Target, a LuxR-family regulatory protein from Pseudomonas (possibly a single domain): MLTPREFHALSLIARGCTDRDISALLCVSLSTSRKYREHLHTKLSLNKSAQLAIYYLEAFPIPDPTNKNQLTSTKLSDRELQIVQLFAQGLSDKEVARKLGISDLTVRKHRSNMQSKLATSNICGLLYEAVANGWLALPLGALAKTDNAADRATAAAVGQGQGRLLS

Starting nanobody, numbered sequentially along the chain: EVQLVESGGGTVQPGGSLRLSCEVSGTILGIEFMGWDRQAPGKQRELVATIASSGNTFYADSVKGRFAISRDKDKNTVYLEMNNLKPEDTAVYYCDVGYVSRSTGRLEQSWGQGTQVTVSS

In silico complex, binder last:
């Protein structure tokens, strides 16, 4: 179970806050904010920041976050949508590049363009905004070895007890 | 600008109960979390309870089972029911809110002015 402080730190990380942002918002030292991030990776057994963001968004869904009620001119291209889906699965720029048959530099440029379009500075904020705008559907079926609802429900029951793989 | 209006503090005997409330108002797009911090004299501020916008609740070990946090979404009001109060619960209790500011579009956090809770032995 998460403590209140662990939940606060995770929510800030998921929204794309840097360690400096967390330090300022929670009124803790920069070294303490770094320890929160490291601790969350360990406690949740998640190795990548993107996985922390997806875990948060699956366990604590954004209530009524709908681009249906917000008029936005921001759109992601078909390629950008492909890339953001792979980032949500925890793939690095290099892994995305290999999977799509394009260069690392091209993936990094697409990431930078998406971050600019969504006014976010890192992968966590990118994924958060992608979910909030409805471009990325959750839950993802990526964390378990098997891809069916019964196995996902079993995995969720071990954690916060929420999330089903929707196919 | 957000405003936090706290109430419900006071003095009680050990074993007694208090209910704190905090109403949040202002120009906001949404609330990410609401909660309660406390600070006893000479001690660091401690986050004792948080409720997420999802409805999930989180408690410090020192208050788990004795305190209950809840929220009225219609009024953006958070409550802390404090039961079986002990002398070590004596502190100034601060309401906190993590919210998305309408004016900046960014996640911000604010605290109230605090309300004194005294558990006299």
């Amino acid at each position: 179970m998460l403590t209140p402080r662990e939940f606060h730190a995770l929510s800030l990380i998921a929204r794309g806050c840097t360690d400096r942002d967390i330090s300022a918002l929670l009124c803790v030292s920069l070294s303490t904010s770094r320890k929160y991030r490291e601790h969350l990776h360990t406690k949740l057994s998640l190795n990548k920041s993107a996985q922390l963001a997806i875990y948060y968004l699956e366990a604590f869904p954004i209530p009524d976050p709908t681009n249906k009620n917000q008029l936005t001119s921001t759109k992601l291209s078909d390629r950008e949508l492909q890339i953001v889906q792979l980032f949500a699965q925890g793939l690095s720029d290099k892994e995305v590049a290999r999977k799509l048959g394009i260069s690392d530099l091209t993936v990094r440029k697409h990431r930078s363009n998406m971050q600019s379009k969504l006014a976010t500075s890192n992968i966590c904020g990118l994924l958060y905004e992608a979910v909030a705008n409805g471009w990325l559907a959750l839950p993802l079926g990526a964390l378990a070895k098997t891809d069916n609802a019964a196995d996902r429900a079993t995995a969720a029951a071990v954690g916060q007890g929420q999330g089903r793989l929707l196919s | 600008e957000v405003q936090l209006v706290e109430s419900g503090g006071g003095t009680v005997q050990p074993g007694g109960s208090l209910r704190l409330s905090c109403e949040v108002s202002g120009t906001i797009l949404g609330i990410e979390f609401m909660g309660w911090d406390r600070q006893a004299p000479g001690k660091q501020r401690e986050l004792v309870a948080t409720i997420a916008s999802s409805g999930n609740t989180f408690y410090a070990d020192s208050v788990k089972g004795r305190f209950a946090i809840s929220r009225d979404k219609d009024k953006n009001t958070v409550y802390l029911e404090m039961n079986n109060l002990k002398p070590e619960d004596t502190a100034v209790y601060y309401c906190d809110v993590g919210y998305v500011s309408r004016s900046t579009g960014r996640l911000e956090q604010s605290w109230g002015q605090g309300t004194q809770v005294t558990v006299s032995s």

All structures and effects on binding here are a model's predictions, not measurements.

## Step 1

With p.Glu32Asp + p.Phe58Met, the design ranks far worse and cannot be placed reliably on the target. In the starting design, which remains the incumbent, CDR1's Glu32 forms a salt bridge with target Arg15 and a hydrogen bond with Tyr56. CDR2's Phe58 rests against target Leu2, Pro4, Phe7 and Phe60. Aspartate may fall short of its partners, or flexible methionine may fill the hydrophobic patch poorly.

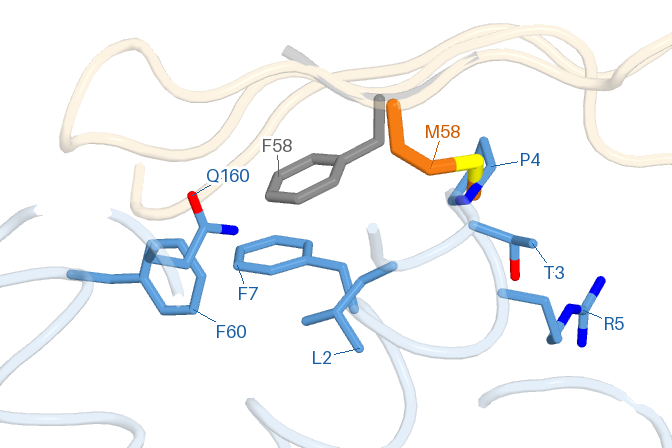
p.Phe58Met laid onto the earlier pose near target Leu2, Pro4, Phe7 and Phe60, with the old side chain gray, the new one orange and target residues blue. Dashes in these pictures mark polar contacts in a single prediction; the description keeps to bonds found in a majority of the models.

## Step 2

p.Tyr59Asn + p.Leu107Ile comes out far behind in the prediction, with no dependable binding mode, and is dropped. Tyr59 in CDR2 only grazes target Pro4, while Leu107 in CDR3 lies against target Leu12 and Arg15. Isoleucine branches nearer the backbone and might fit poorly, but either replacement could be responsible.

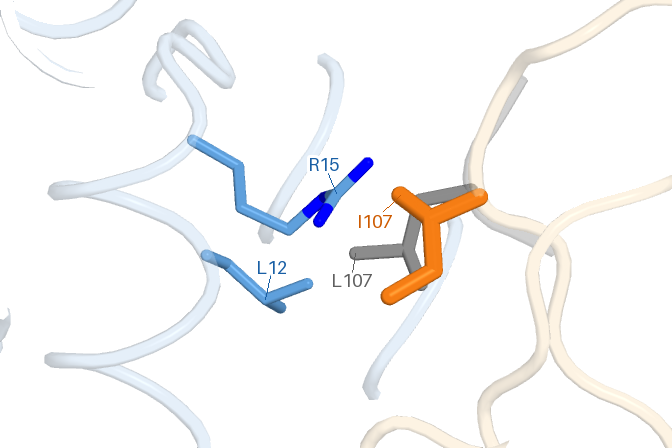
p.Leu107Ile laid onto the earlier pose, beside target Leu12 and Arg15.

## Step 3

Predicted affinity falls sharply with p.Phe33Leu + p.Thr50Phe, and the pose becomes uncertain. The incumbent keeps Phe33 (CDR1) and Thr50 (CDR2), both touching target Phe7 and His8 on a helix. Thr50 also meets Pro4 and hydrogen-bonds to His8. The variant removes one ring and puts another in place of a small hydroxyl-bearing side chain, plausibly spoiling the fit.

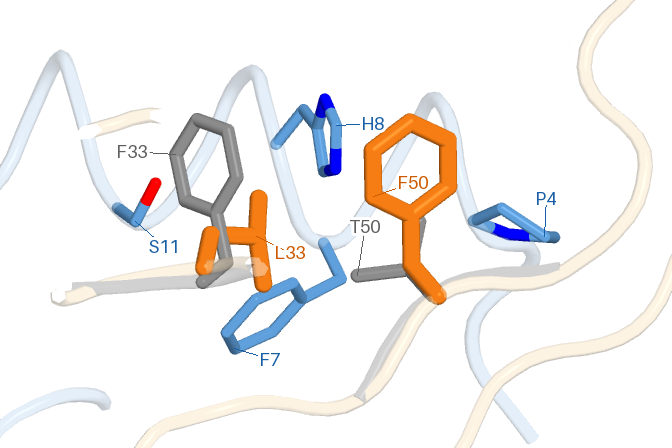
p.Thr50Phe + p.Phe33Leu laid onto the earlier pose, facing target Pro4, Phe7, His8 and Ser11.

## Step 4

p.Gly30Arg + p.Phe33Trp ranks better and becomes the incumbent. Trp33 retains the contacts with target Phe7 and His8, extends to Ser11, Leu12 and Leu25, and hydrogen-bonds to His8. Arg30, replacing a CDR1 glycine with no stable contact, sits near the like charge of target Lys68. The pose moves, and binder Glu32 settles against Arg15 but loses its bond to Tyr56. The larger ring with its hydrogen-bond donor is the likelier benefit, though it is not tested alone.

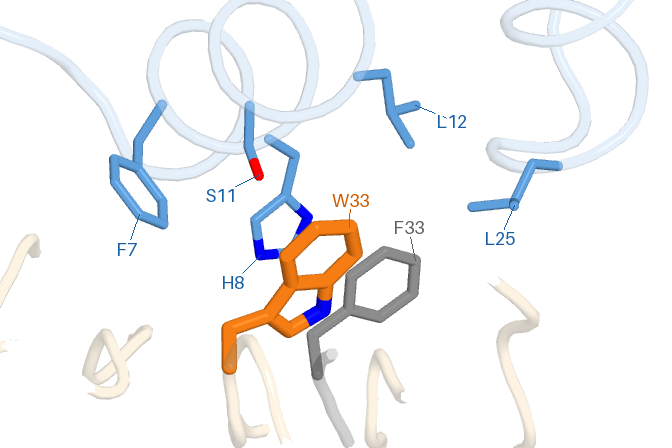
p.Phe33Trp among target Phe7, His8, Ser11, Leu12 and Leu25.

## Step 5

With p.Gly98Leu + p.Gln109Arg, the modelled interaction gets much stronger, and both CDR3 replacements are carried forward. Leu98 reaches target Leu12, where glycine offered no lasting contact. Arg109 keeps glutamine's contact with target Leu25 and adds a hydrogen bond to its backbone.

The pose shifts again, and framework Trp111 meets target Cys27. Binder Trp33 gives up its snug contact with Ser11 and Leu12, and its hydrogen bond moves from His8 to Ser11. Better coverage of the target's leucines may explain the gain.

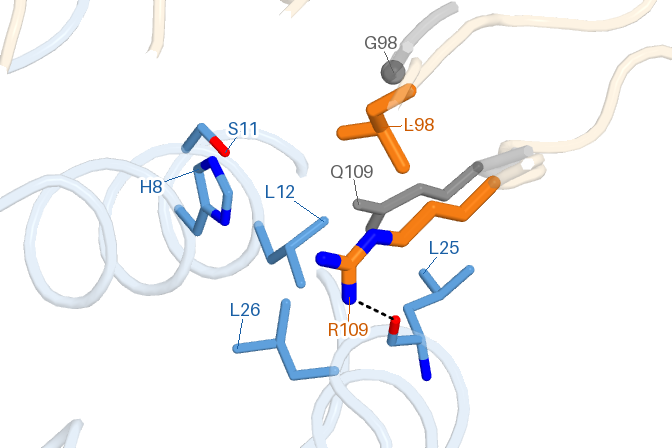
p.Gln109Arg + p.Gly98Leu near target Leu12, Leu25 and Leu26.

## Step 6

p.Leu29Gln + p.Leu98Arg ranks far worse, yields no trustworthy pose and is discarded. In the incumbent, CDR1's Leu29 leans on target Gln70, and Leu98 on target Leu12. Both become polar. A charge facing Leu12 seems especially costly, but the effects cannot be separated.

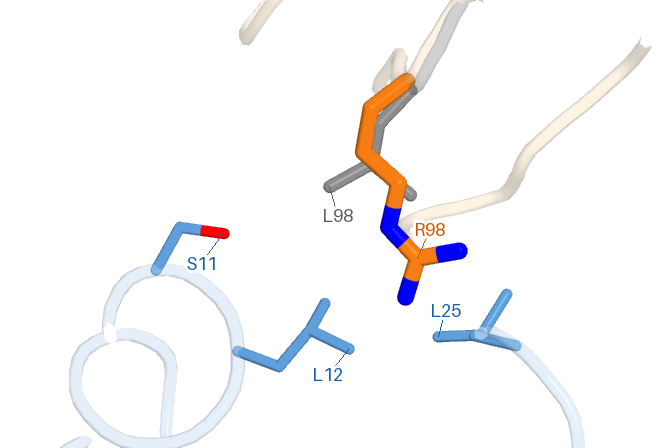
p.Leu98Arg laid onto the earlier pose, near target Ser11, Leu12 and Leu25.

## Step 7

Predicted affinity holds about level with p.Arg30Pro + p.Arg109Ile, so the incumbent stays. Pro30 makes no persistent contact, removing a positive charge that by now lies near target Arg15. Ile109 still touches target Leu25 but cannot supply the side-chain hydrogen bond, and binder Trp111 loses Cys27. Relieved repulsion may offset these losses, or neither arginine may matter much.

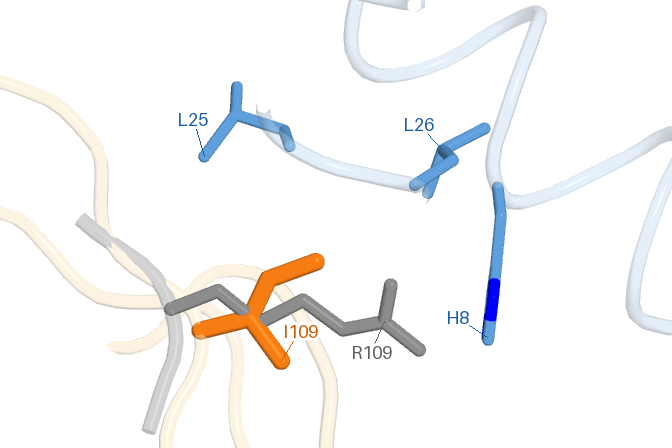
p.Arg109Ile beside target His8, Leu25 and Leu26.

## Step 8

p.Thr50Leu comes out behind in the prediction and is not kept. Leucine touches target Pro4 as well as Phe7 and His8, but the hydrogen bond to His8 disappears, and framework Leu47 loses target Arg5. This single replacement suggests that a small hydroxyl-bearing side chain suits the site better than hydrophobic bulk, consistent with step 3.

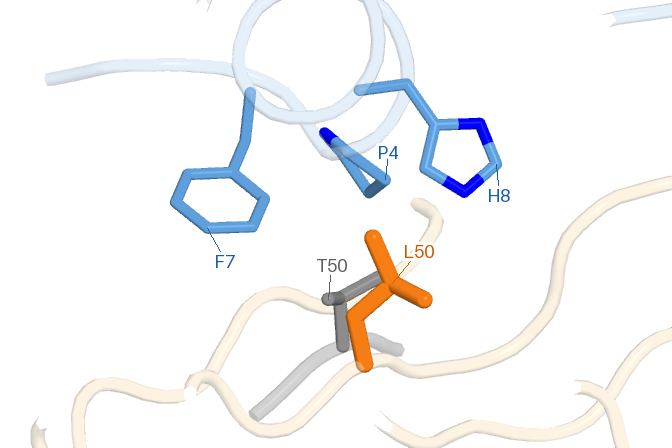
p.Thr50Leu against target Pro4, Phe7 and His8.

## Step 9

The modelled interaction gets much weaker with p.Trp33Val + p.Tyr59Phe, leaving the incumbent in place. Val33 still meets target Phe7 and His8 but cannot hydrogen-bond to Ser11. The pose changes, binder Thr50 loses its bond to His8, and Phe59 lies against target Gly161 and Gln162, whereas tyrosine skimmed Pro4. As in step 3, an aliphatic residue at 33 accompanies a large drop, which suggests the ring matters without proving it.

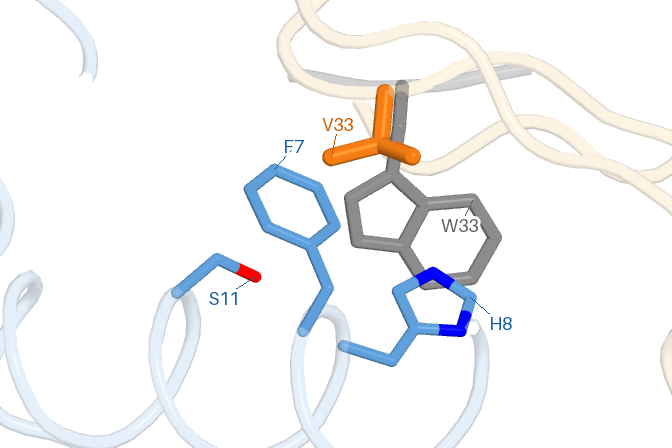
p.Trp33Val beside target Phe7, His8 and Ser11.

## Step 10

p.Phe58Tyr + p.Arg102Met ranks worse and is set aside. Tyr58 meets the same target residues as phenylalanine, and CDR3 position 102 has no steady partner before or after. Elsewhere, binder Glu32 sits less closely against Arg15, and binder Ser53 loses Pro63. The added hydroxyl may disturb a hydrophobic site, but the contacts do not clearly explain the decline.

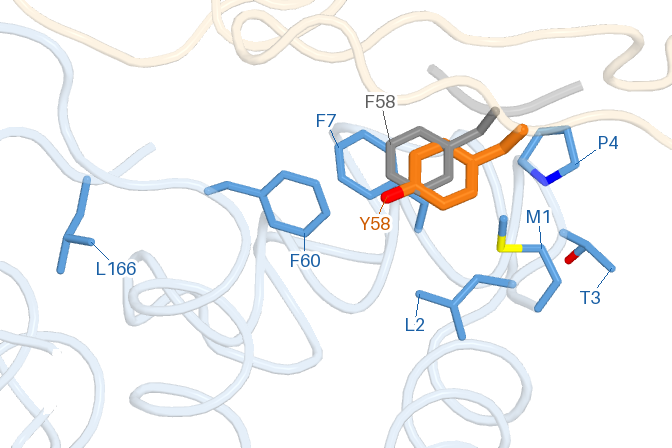
p.Phe58Tyr among target Leu2, Pro4, Phe7 and Phe60.

## Step 11

With p.Phe58Ser, predicted affinity falls, and the incumbent retains Phe58. Serine hydrogen-bonds to the backbone of target Leu2 and Thr3 and still touches Pro4, but leaves Phe7 and Phe60 uncovered. Binder Leu98 also loses Leu12. The new polar bonds apparently do not repay the lost hydrophobic contact.

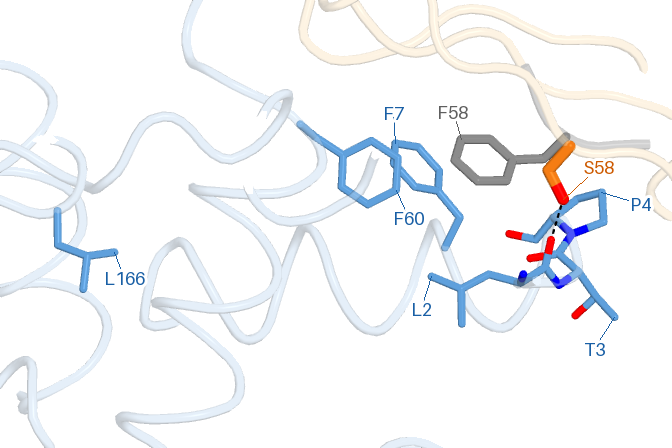
p.Phe58Ser near target Leu2, Thr3, Pro4, Phe7 and Phe60.

## Step 12

p.Thr57Arg + p.Tyr59Gly ranks about the same and is not adopted. Arg57 only brushes target Leu166, where threonine had no regular contact, and Gly59 skims Pro4 and Leu166. Both CDR2 positions look peripheral. Tolerating the loss of Tyr59 points toward the partner replacements as the trouble in steps 2 and 9, although glycine need not behave like asparagine or phenylalanine.

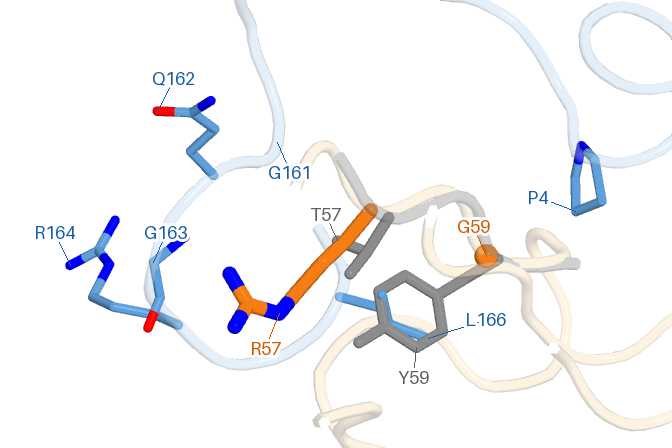
p.Tyr59Gly + p.Thr57Arg near target Pro4 and Leu166.

## Step 13

The modelled interaction is essentially unchanged by p.Phe58Leu, and the incumbent stands. Leucine keeps target Leu2, Pro4 and Phe7, gains Thr3 and loses Phe60. The site thus seems to need hydrophobic bulk but not necessarily a ring. This casts more suspicion on Asp32 in step 1, though Met58 is never tested alone.

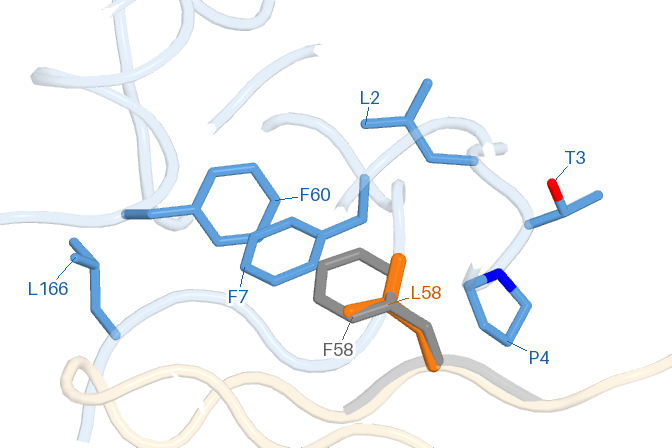
p.Phe58Leu among target Leu2, Thr3, Pro4, Phe7 and Phe60.

## Step 14

p.Glu108Leu comes out level in the prediction and is not carried forward. Either side chain at this CDR3 position makes only glancing contact with target Leu25, so extra hydrophobicity probably has little to work with.

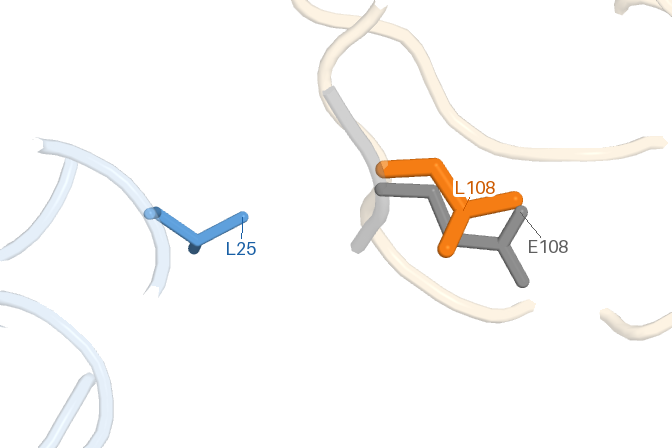
p.Glu108Leu near target Leu25.

## Step 15

With p.Val100Thr, predicted affinity rises, and the variant becomes the incumbent. Valine in CDR3 hardly reaches target Arg15, while the similarly shaped threonine hydrogen-bonds to it. CDR1 gains contacts too: Leu29 meets target Asn69, Arg30 hydrogen-bonds to target Tyr128, and Glu32 rests against that tyrosine. The hydroxyl plausibly anchors Arg15 and helps the neighbouring loop settle.

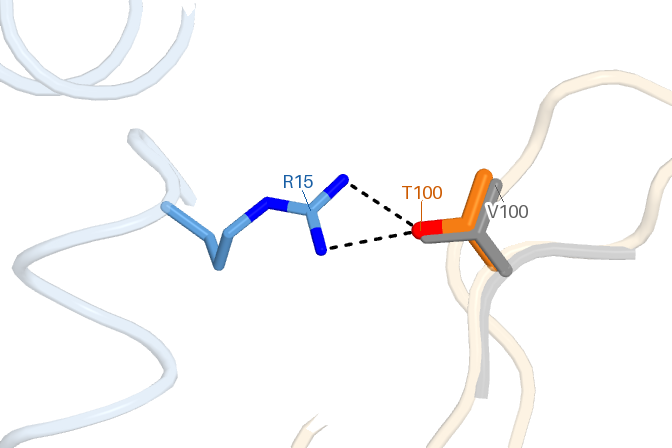
p.Val100Thr beside target Arg15.

## What the predictions favor

The best design carries p.Gly30Arg + p.Phe33Trp + p.Gly98Leu + p.Val100Thr + p.Gln109Arg. It ranks far better than the start, with a confidently modelled interface.

Final sequence: EVQLVESGGGTVQPGGSLRLSCEVSGTILRIEWMGWDRQAPGKQRELVATIASSGNTFYADSVKGRFAISRDKDKNTVYLEMNNLKPEDTAVYYCDVLYTSRSTGRLERSWGQGTQVTVSS

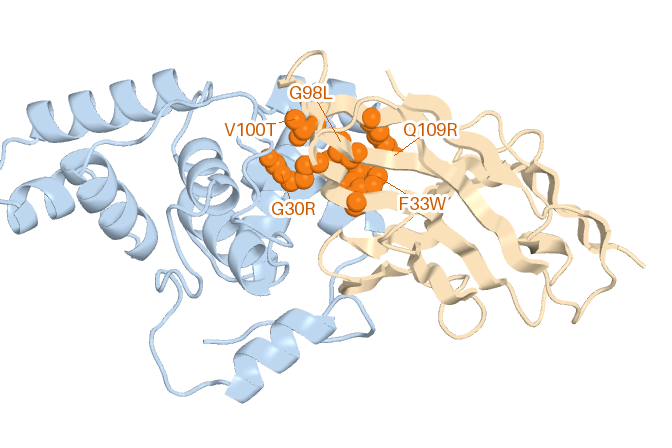
The final complex, with the target pale blue, the binder pale orange and side chains that differ from the start as orange spheres.

The predictions favor hydrophobic cover along the target helix from Pro4 to Arg15, with well-placed polar partners. Around target Phe7, His8 and Ser11, that means tryptophan at binder position 33 and threonine at 50. The patch around target Leu2, Pro4 and Phe7 takes phenylalanine or leucine at 58. Target Arg15 pairs with binder Glu32 and Thr100, while target Leu12 and Leu25 are covered by binder Leu98, Leu107 and Arg109. Positions 57, 59 and 108 appear to contribute little, and the arginines at 30 and 109 can be replaced together without evident cost.

The clearest things to avoid are leucine at 50 and serine at 58. On evidence from paired replacements only, the predictions also disfavor aliphatic residues at 33, aspartate at 32, phenylalanine at 50, tyrosine at 58, a charge at 98 and isoleucine at 107.